The target is a GCN5 family acetyltransferase from Gammaproteobacteria. The site is made largely of loops, with contributions from strands and helices, and it mixes aromatic side chains, charged groups and a glycine-rich stretch of backbone.

Target sequence: MPYPAAIDPNKVGEYPAIVYTGGGYFFDEVLEYRVWCLPDNTVEYSYDIDACHSFVTYQEALAFAENTENSAQPLALVRQFEWVDQPSRGIYIHNKGERLTEWRPEWLDRGTRKPNDIAQFLQKNAVSK

The starting design is a helical minibinder of 92 residues: SKKEKVKKFKKNLKLSEVRLRHSPNPEEAKENIKYLKNMPDEELAELLEKLNEDAKSPFDMEDILADFFEDNEELKDQVETFADIIQPFLGQ

Backbone model:
Amino acid sequence: MPYPAAIDPNKVGEYPAIVYTGGGYFFDEVLEYRVWCLPDNTVEYSYDIDACHSFVTYQEALAFAENTENSAQPLALVRQFEWVDQPSRGIYIHNKGERLTEWRPEWLDRGTRKPNDIAQFLQKNAVSK
Amino acid sequence: SKKEKVKKFKKNLKLSEVRLRHSPNPEEAKENIKYLKNMPDEELAELLEKLNEDAKSPFDMEDILADFFEDNEELKDQVETFADIIQPFLGQ
Repeated sequence: MPYPAAIDPNKVGEYPAIVYTGGGYFFDEVLEYRVWCLPDNTVEYSYDIDACHSFVTYQEALAFAENTENSAQPLALVRQFEWVDQPSRGIYIHNKGERLTEWRPEWLDRGTRKPNDIAQFLQKNAVSK
Repeated sequence: SKKEKVKKFKKNLKLSEVRLRHSPNPEEAKENIKYLKNMPDEELAELLEKLNEDAKSPFDMEDILADFFEDNEELKDQVETFADIIQPFLGQ
């Protein structure tokens, strides 16, 4: 299955550049695909928000990255309403709220969070002891 | 090849430096990038290969990094930042 397209194509490119990175294990929506590019070496150390290019689909982001020198591989920007953090190894915390997070696209393979996913995850990991 | 993947990865660390300038822990990210640049190439190649093959989730990646840093408690507290630096370049 290909990765999901952005849930709201009209919002692509309008999300904040400063977001959480990695983590949370569960996601609820894919918001956009991002390709970060290395700025010109003459650019000062100030933040350059235009270094991030946003796309509706993974294929568009991948095509851009493959045709752009000094670009990273695509990332997915996801929205998380509930997620699990691992603050120390084997310790899991269920969080609720809303955050935006950059993920490797491969982490989308699990699919969006289902109502019982976090409860089952926490129960399974407590039993593994 | 492993040598080519490490060379490409170290070249691409500049992109992570740019991307993470505005992360919650930018100084931690800068220090972690320096650590990765100075790692022996063979050791880094083994880490990248294991992450690429075995990290099927964010938790897997953090666990692999925690094992890698098992003798360094300070770095074990920084595995989320290391993961953020590395993740864009896995699979290249």

All structures and outcomes here are computed predictions, so experiments might tell a different story. Each variant is made from the best binder so far, called the reference, and compared with it.

## Variant 1: L90Y

Leu90, in the binder's C-terminal loop, rests against target Arg104. With L90Y, the binder's predicted hold on the target is essentially unchanged, and the starting design remains the reference.

Tyrosine meets the same arginine and finds no new partner, which may be why the ring adds nothing.

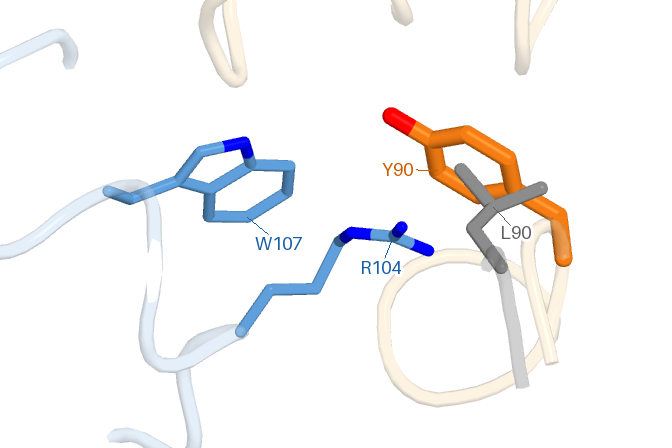
L90Y near target Arg104 and Trp107, with the old side chain in gray (overlaid on the new pose), the new one in orange and target residues in blue. Dashes in these pictures mark polar contacts in a single prediction; some don't hold up in repeat predictions, and the text doesn't count them.

## Variant 2: Q87W

Gln87 in binder helix 5 touches target Leu75, Arg104 and Trp107, and hydrogen bonds to the Arg104 backbone. On this prediction, Q87W would make binding little different, so it is not kept.

Tryptophan lies against target Glu102, Trp103, Arg104 and Trp107, but gives up Leu75 and the hydrogen bond. The gains and losses plausibly cancel.

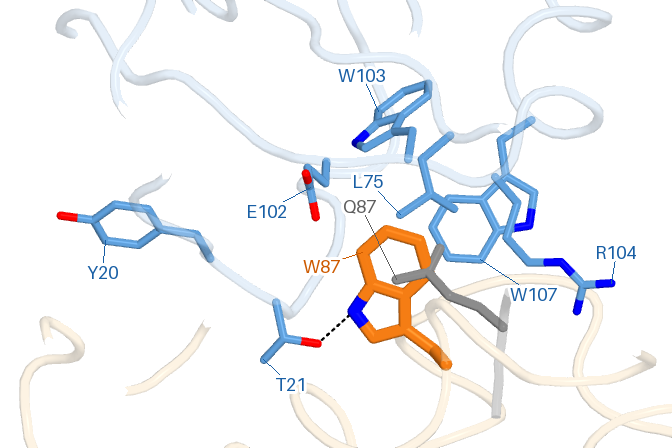
Q87W among target Leu75, Glu102, Trp103, Arg104 and Trp107.

## Variant 3: E80Q

Glu80, also in binder helix 5, only grazes target Gln86. Compared with the reference, the binder carrying E80Q shows a large gain in predicted affinity and becomes the new reference.

Gln80 settles against target Gly22, and binder Pro58 picks up target Gly24. Glutamine is about the size of glutamate but neutral, so a likely explanation is that an amide is easier to place beside the backbone carbonyls of this glycine-rich loop than a negative charge.

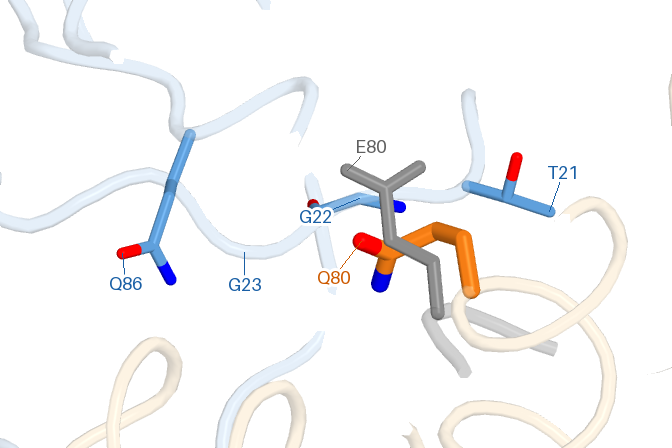
E80Q beside target Thr21, Gly22, Gly23 and Gln86.

## Variant 4: D67Y

Asp67 in binder helix 4 forms a salt bridge with target Arg89. With D67Y, the modelled hold loosens, so aspartate stays.

Tyrosine hardly engages the arginine, and binder Asp63 loses its contacts with it too. The negative charge probably helps position Arg89 against this helix.

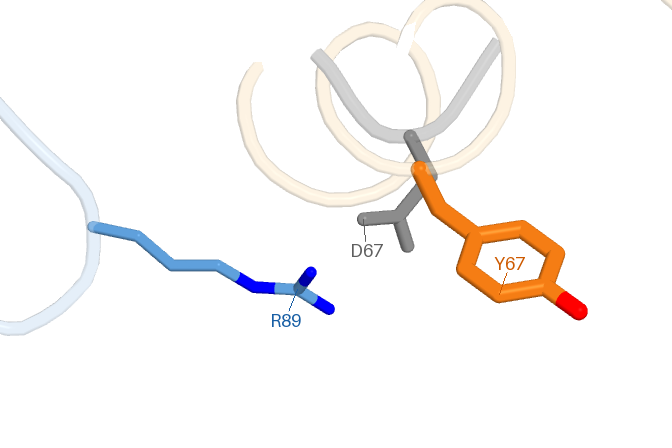
D67Y next to target Arg89.

## Variant 5: K5R

Lys5 in binder helix 1 has no lasting contact with the target. The prediction is that K5R would weaken binding, and it is dropped.

Arginine makes no steady contact either, so the interface does not explain this result.

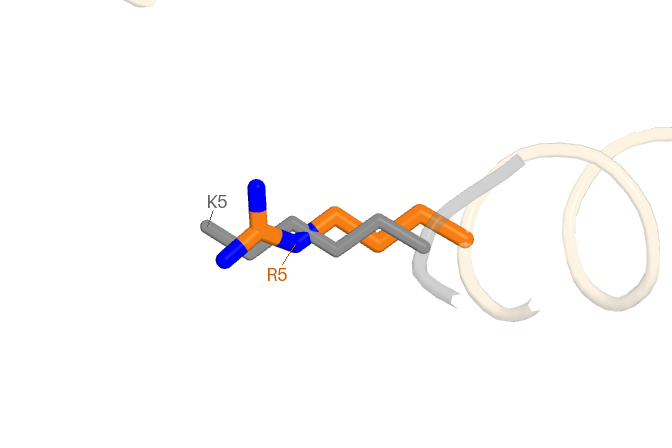
K5R, with no target residue close enough to draw.

## Variant 6: E17S, R19K and D63G

In binder helix 1, Glu17 has no steady partner, while Arg19 lies against target Trp36 and pairs with Glu102. Asp63 in helix 4 hydrogen bonds with target Gln86 and Arg89. The binder carrying E17S, R19K and D63G shows a large loss of computed affinity, and the reference stands.

Ser17 remains unengaged. Lys19 keeps the salt bridge but leaves Trp36, and Gly63 loses the hydrogen bonds. Either loss could matter, as could glycine's tendency to destabilize a helix.

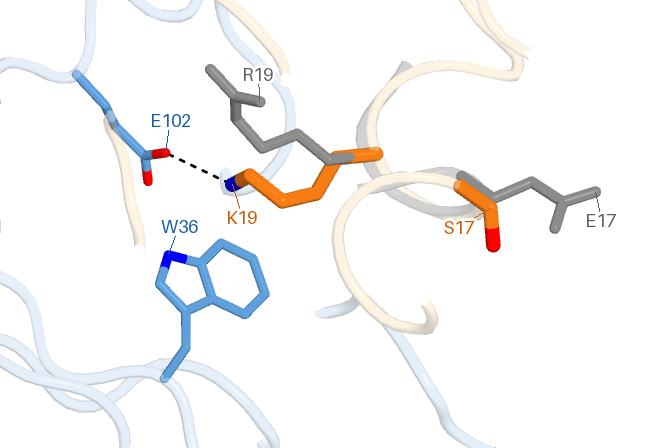
R19K and E17S with target Trp36 and Glu102, the old binder overlaid on the new pose.

## Variant 7: K14R, R21L and D63Y

In binder helix 1, Lys14 touches target Leu38 and hydrogen bonds to target Tyr47, which binder Arg21 also contacts. Binder Asp63 bonds with target Gln86 and Arg89. With K14R, R21L and D63Y, the predicted hold loosens sharply, and none is kept.

Arg14 still reaches Leu38, Leu21 reaches Tyr47, and Tyr63 leans on Gln86 and Arg89, but the hydrogen bonds are gone. That may be the cost, though no single mutation can be blamed.

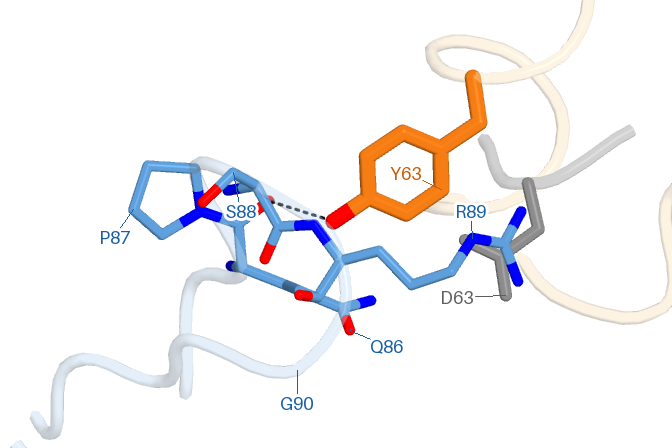
D63Y beside target Gln86, Pro87, Ser88 and Arg89.

## Variant 8: R19H, H22L and P58F

Binder Arg19 engages target Trp36 and Glu102, and His22, in the following loop, touches target Ile18. Pro58 in binder helix 4 nestles among target Gly23, Gly24, Trp103 and Trp107. On this prediction, R19H, H22L and P58F together would make binding weaker, so the reference stays.

His19 keeps Trp36 without the salt bridge, Leu22 spreads over target Ile18, Val19 and Tyr20, and Phe58 meets target Gly22 and Trp107. The extra nonpolar contact may not repay the lost charge pair and the proline's fit.

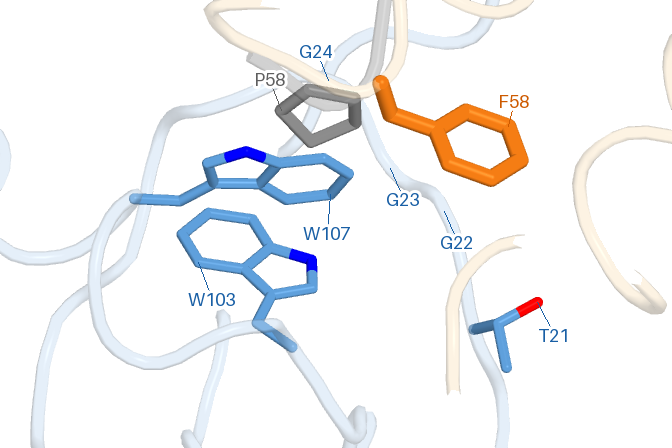
P58F near target Gly22, Gly23, Gly24, Trp103 and Trp107.

## Variant 9: L15I

Leu15 in binder helix 1 sits on target Trp36, Cys37, Leu38 and Ala72. Relative to the reference, the binder with L15I gains predicted affinity, and the mutation is carried forward alongside E80Q.

Isoleucine trades target Cys37 for Ser71 and keeps the rest. Its branch lies closer to the backbone, a shape that perhaps fits this mostly nonpolar patch better.

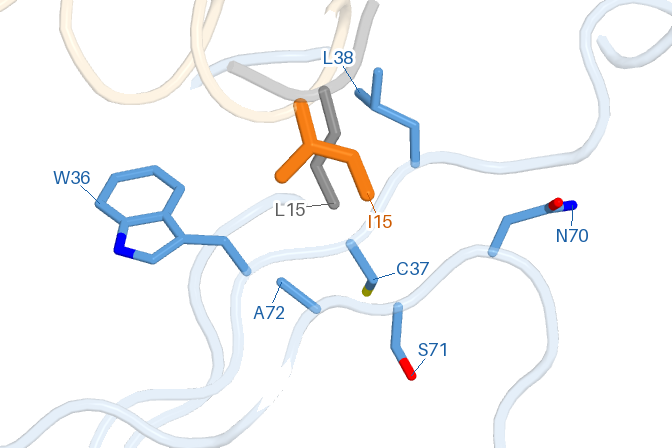
L15I against target Trp36, Cys37, Leu38, Ser71 and Ala72.

## Variant 10: D63E

Binder Asp63 now forms a salt bridge with target Arg89 as well as its hydrogen bond to Gln86. With D63E, the computed hold slackens, so aspartate is retained.

Glutamate hydrogen bonds with both partners but loses the salt bridge, and neighbouring binder Glu62 loses its own bond to Gln86. Since the charge is the same, the extra length probably upsets the geometry.

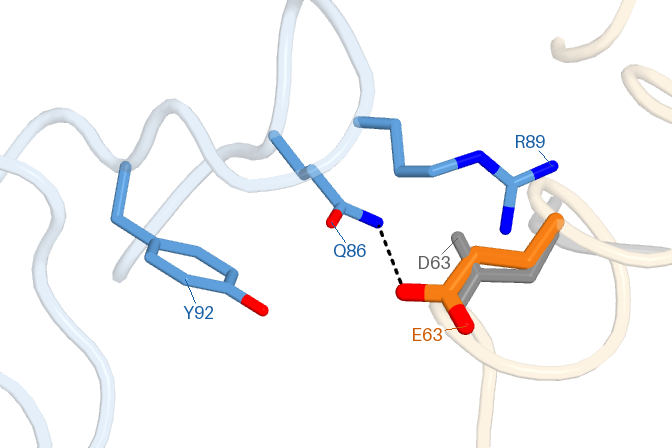
D63E with target Gln86, Arg89 and Tyr92.

## Variant 11: N12S

Asn12 in binder helix 1 just brushes target Asn70. N12S is expected to make binding weaker and is not adopted.

Serine has no steady target contact, and binder Pro58 slips off target Gly24. These small changes offer no clear explanation.

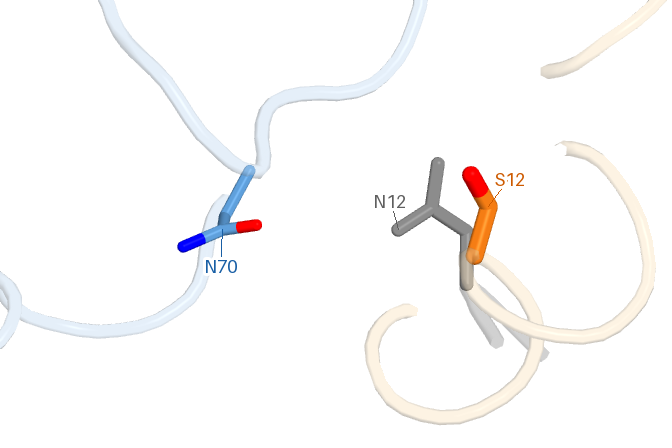
N12S near target Asn70.

## Variant 12: V18M

Val18 in binder helix 1 makes only glancing contact with target Leu38 and Ala51. Against the reference, the V18M binder shows a loss of modelled affinity and is set aside.

Methionine reaches target Pro39 and Tyr47, while binder Arg19 loses target Leu75. The long, flexible side chain may disturb its neighbour, so new contacts need not be a net benefit.

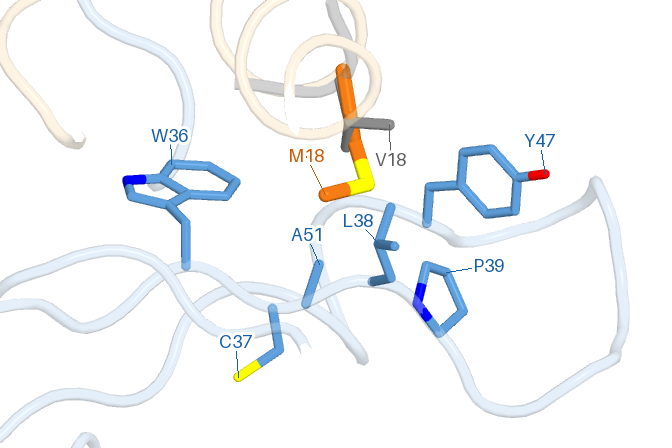
V18M among target Leu38, Pro39, Tyr47 and Ala51.

## Variant 13: R19K

In the current reference, binder Arg19 lies against target Trp36 and Leu75 and pairs with Glu102. With R19K alone, the predicted hold loosens greatly, so arginine stays.

Lysine retains Trp36 and the salt bridge but misses Leu75, and binder Gln80 comes away from target Gly22. Positive charge seems insufficient here, with arginine's reach and flat guanidinium group probably mattering too.

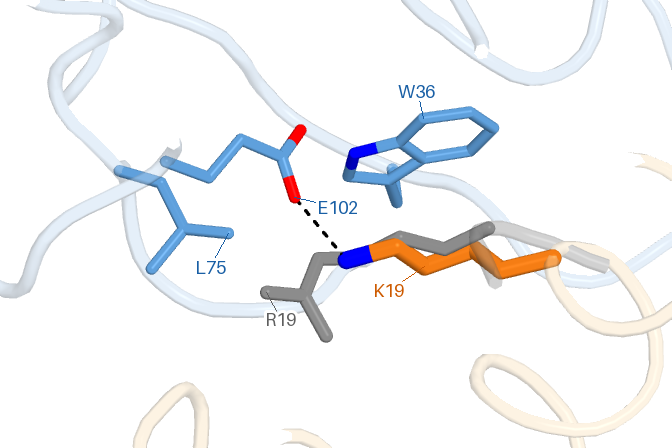
R19K with target Trp36, Leu75 and Glu102.

## Variant 14: V18L, D54G and F59Q

Binder Val18 skims target Leu38 and Ala51, and Asp54 in helix 3 has no steady partner. Phe59 in helix 4 contacts target Gly24, Tyr25, Val84, Asp85, Gln86, Tyr92 and Phe121. On this prediction, V18L, D54G and F59Q would make binding stronger, and all three join the reference.

Leu18 rests on target Ala51, and Gly54 stays out of contact, although binder Ala55 gains a backbone hydrogen bond to target Trp107. Gln59 keeps Tyr25 and Phe121 and adds a hydrogen bond to target Asn125. Closer packing, a freer backbone or the new polar bond could each contribute, and this variant cannot separate them.

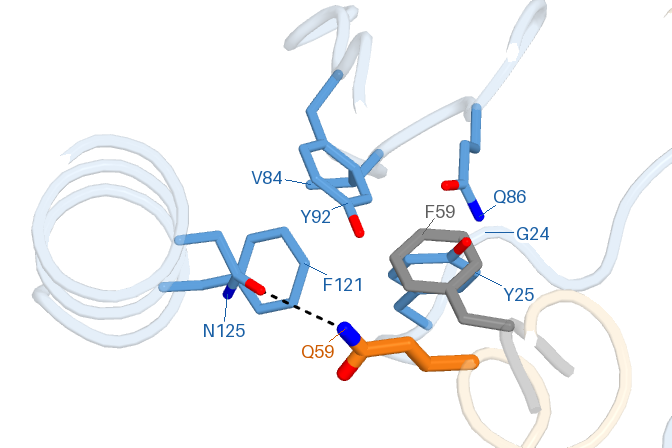
F59Q among target Tyr25, Gln86, Tyr92, Phe121 and Asn125.

## Variant 15: R19F

Binder Arg19 still spans target Trp36, Leu75 and Glu102. Compared with the reference, the binder carrying R19F shows a large loss of predicted affinity and is discarded.

Phenylalanine touches target Ile18, Thr21 and Trp36 but cannot form a salt bridge. The pose shifts, and binder Ile15 loses target Ser71 and Ala72, suggesting that arginine helps keep helix 1 in place.

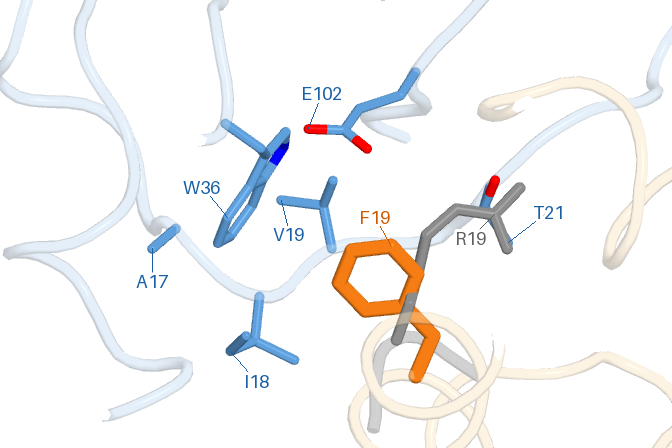
R19F near target Ile18, Thr21, Trp36 and Glu102, the old binder overlaid on the new pose.

## Variant 16: E62D

Glu62 in binder helix 4 hydrogen bonds to target Tyr25 and the Gly23 backbone. With E62D, the modelled hold is about the same, and the reference keeps glutamate.

The shorter aspartate still touches and bonds to Tyr25 but loses the Gly23 bond, which therefore seems to contribute little.

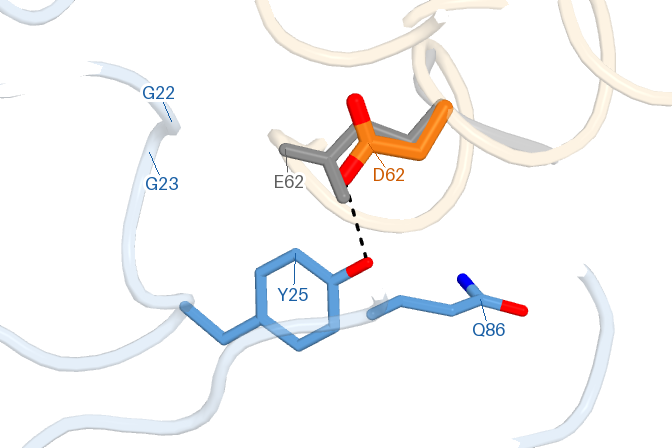
E62D beside target Gly22, Gly23, Tyr25 and Gln86.

## Variant 17: D84G, P88L and Q92M

Asp84 in binder helix 5 touches target Thr21 and hydrogen bonds to the Gly22 backbone. In the binder's tail, Pro88 contacts target Leu75 and makes a backbone-to-backbone hydrogen bond with target Gln73, which binder Gln92 also touches. D84G, P88L and Q92M together are predicted to make binding much weaker, and none is retained.

Gly84 and Met92 scarcely reach their old partners, Leu88 lies on target Ala72 and Leu75, and the bonds to Gly22 and Gln73 disappear. Those losses and a more flexible backbone are plausible causes.

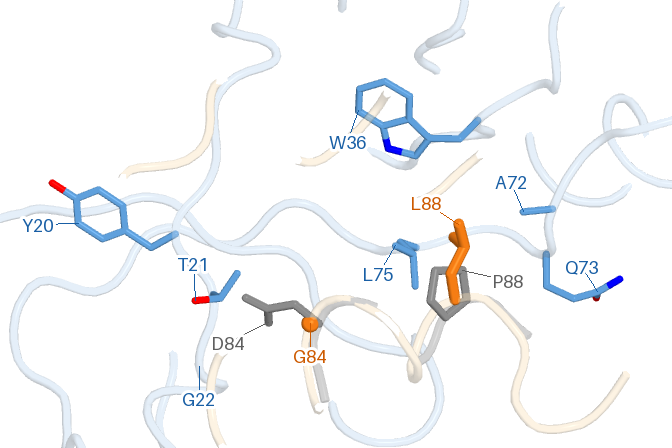
P88L and D84G with target Thr21, Gly22, Ala72, Gln73 and Leu75.

## Variant 18: R19L, H22W and S57M

Binder Arg19 engages target Trp36, Leu75 and Glu102. In the binder's loops, His22 touches target Ile18 and hydrogen bonds to target Asp48, while Ser57 grazes target Trp107. The binder carrying R19L, H22W and S57M shows a large drop in computed affinity, leaving the reference in place.

Leu19 keeps only Trp36, Trp22 keeps only Ile18, and Met57 finds target Arg110. Losing Arg19 is a likely contributor, given the single mutations there, but the other changes may add to the cost.

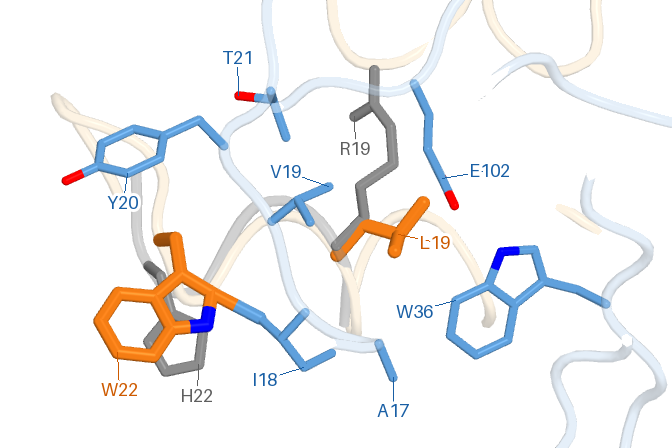
H22W and R19L near target Ile18, Trp36 and Glu102, the old binder overlaid on the new pose.

## The resulting design

The best design is variant 14, which carries L15I, V18L, D54G, F59Q and E80Q. It is predicted to bind far better than the start, and its interface is modelled with confidence.

Final sequence: SKKEKVKKFKKNLKISELRLRHSPNPEEAKENIKYLKNMPDEELAELLEKLNEGAKSPQDMEDILADFFEDNEELKDQVQTFADIIQPFLGQ

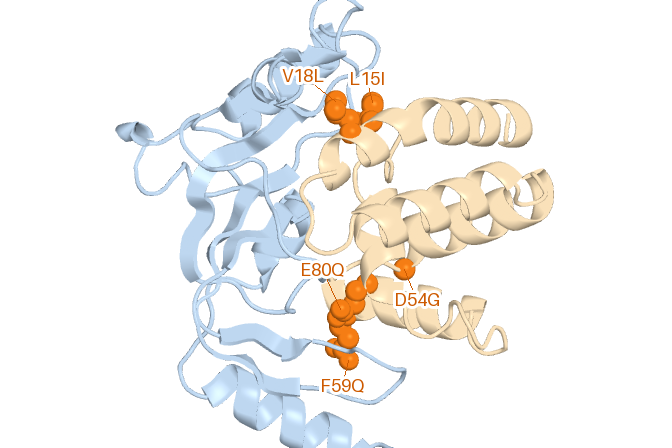
The final complex, with the target in pale blue, the binder in pale orange and side chains that differ from the start as orange spheres.

On binder helix 1, the predictions most clearly favor arginine at 19, lying against target Trp36 and Leu75 while pairing with Glu102. They also prefer isoleucine to leucine at 15, on the target patch around Leu38 and Ala72. On helix 4, they favor aspartates at 63 and 67, facing target Gln86 and Arg89. On helix 5, they strongly prefer neutral glutamine to glutamate at 80, beside the target's glycine-rich loop.

Binder Leu18, Gly54 and Gln59 are supported only as a set. His22, Pro58, Asp84 and Pro88 make contacts that look worth preserving, though they were changed only in combinations. Positions 62, 87 and 90 each tolerate the one replacement tried, without benefit.

The predictions argue against replacing Arg19, even with lysine, lengthening the acid at 63, putting methionine at 18, or giving up a salt bridge for a bulkier side chain.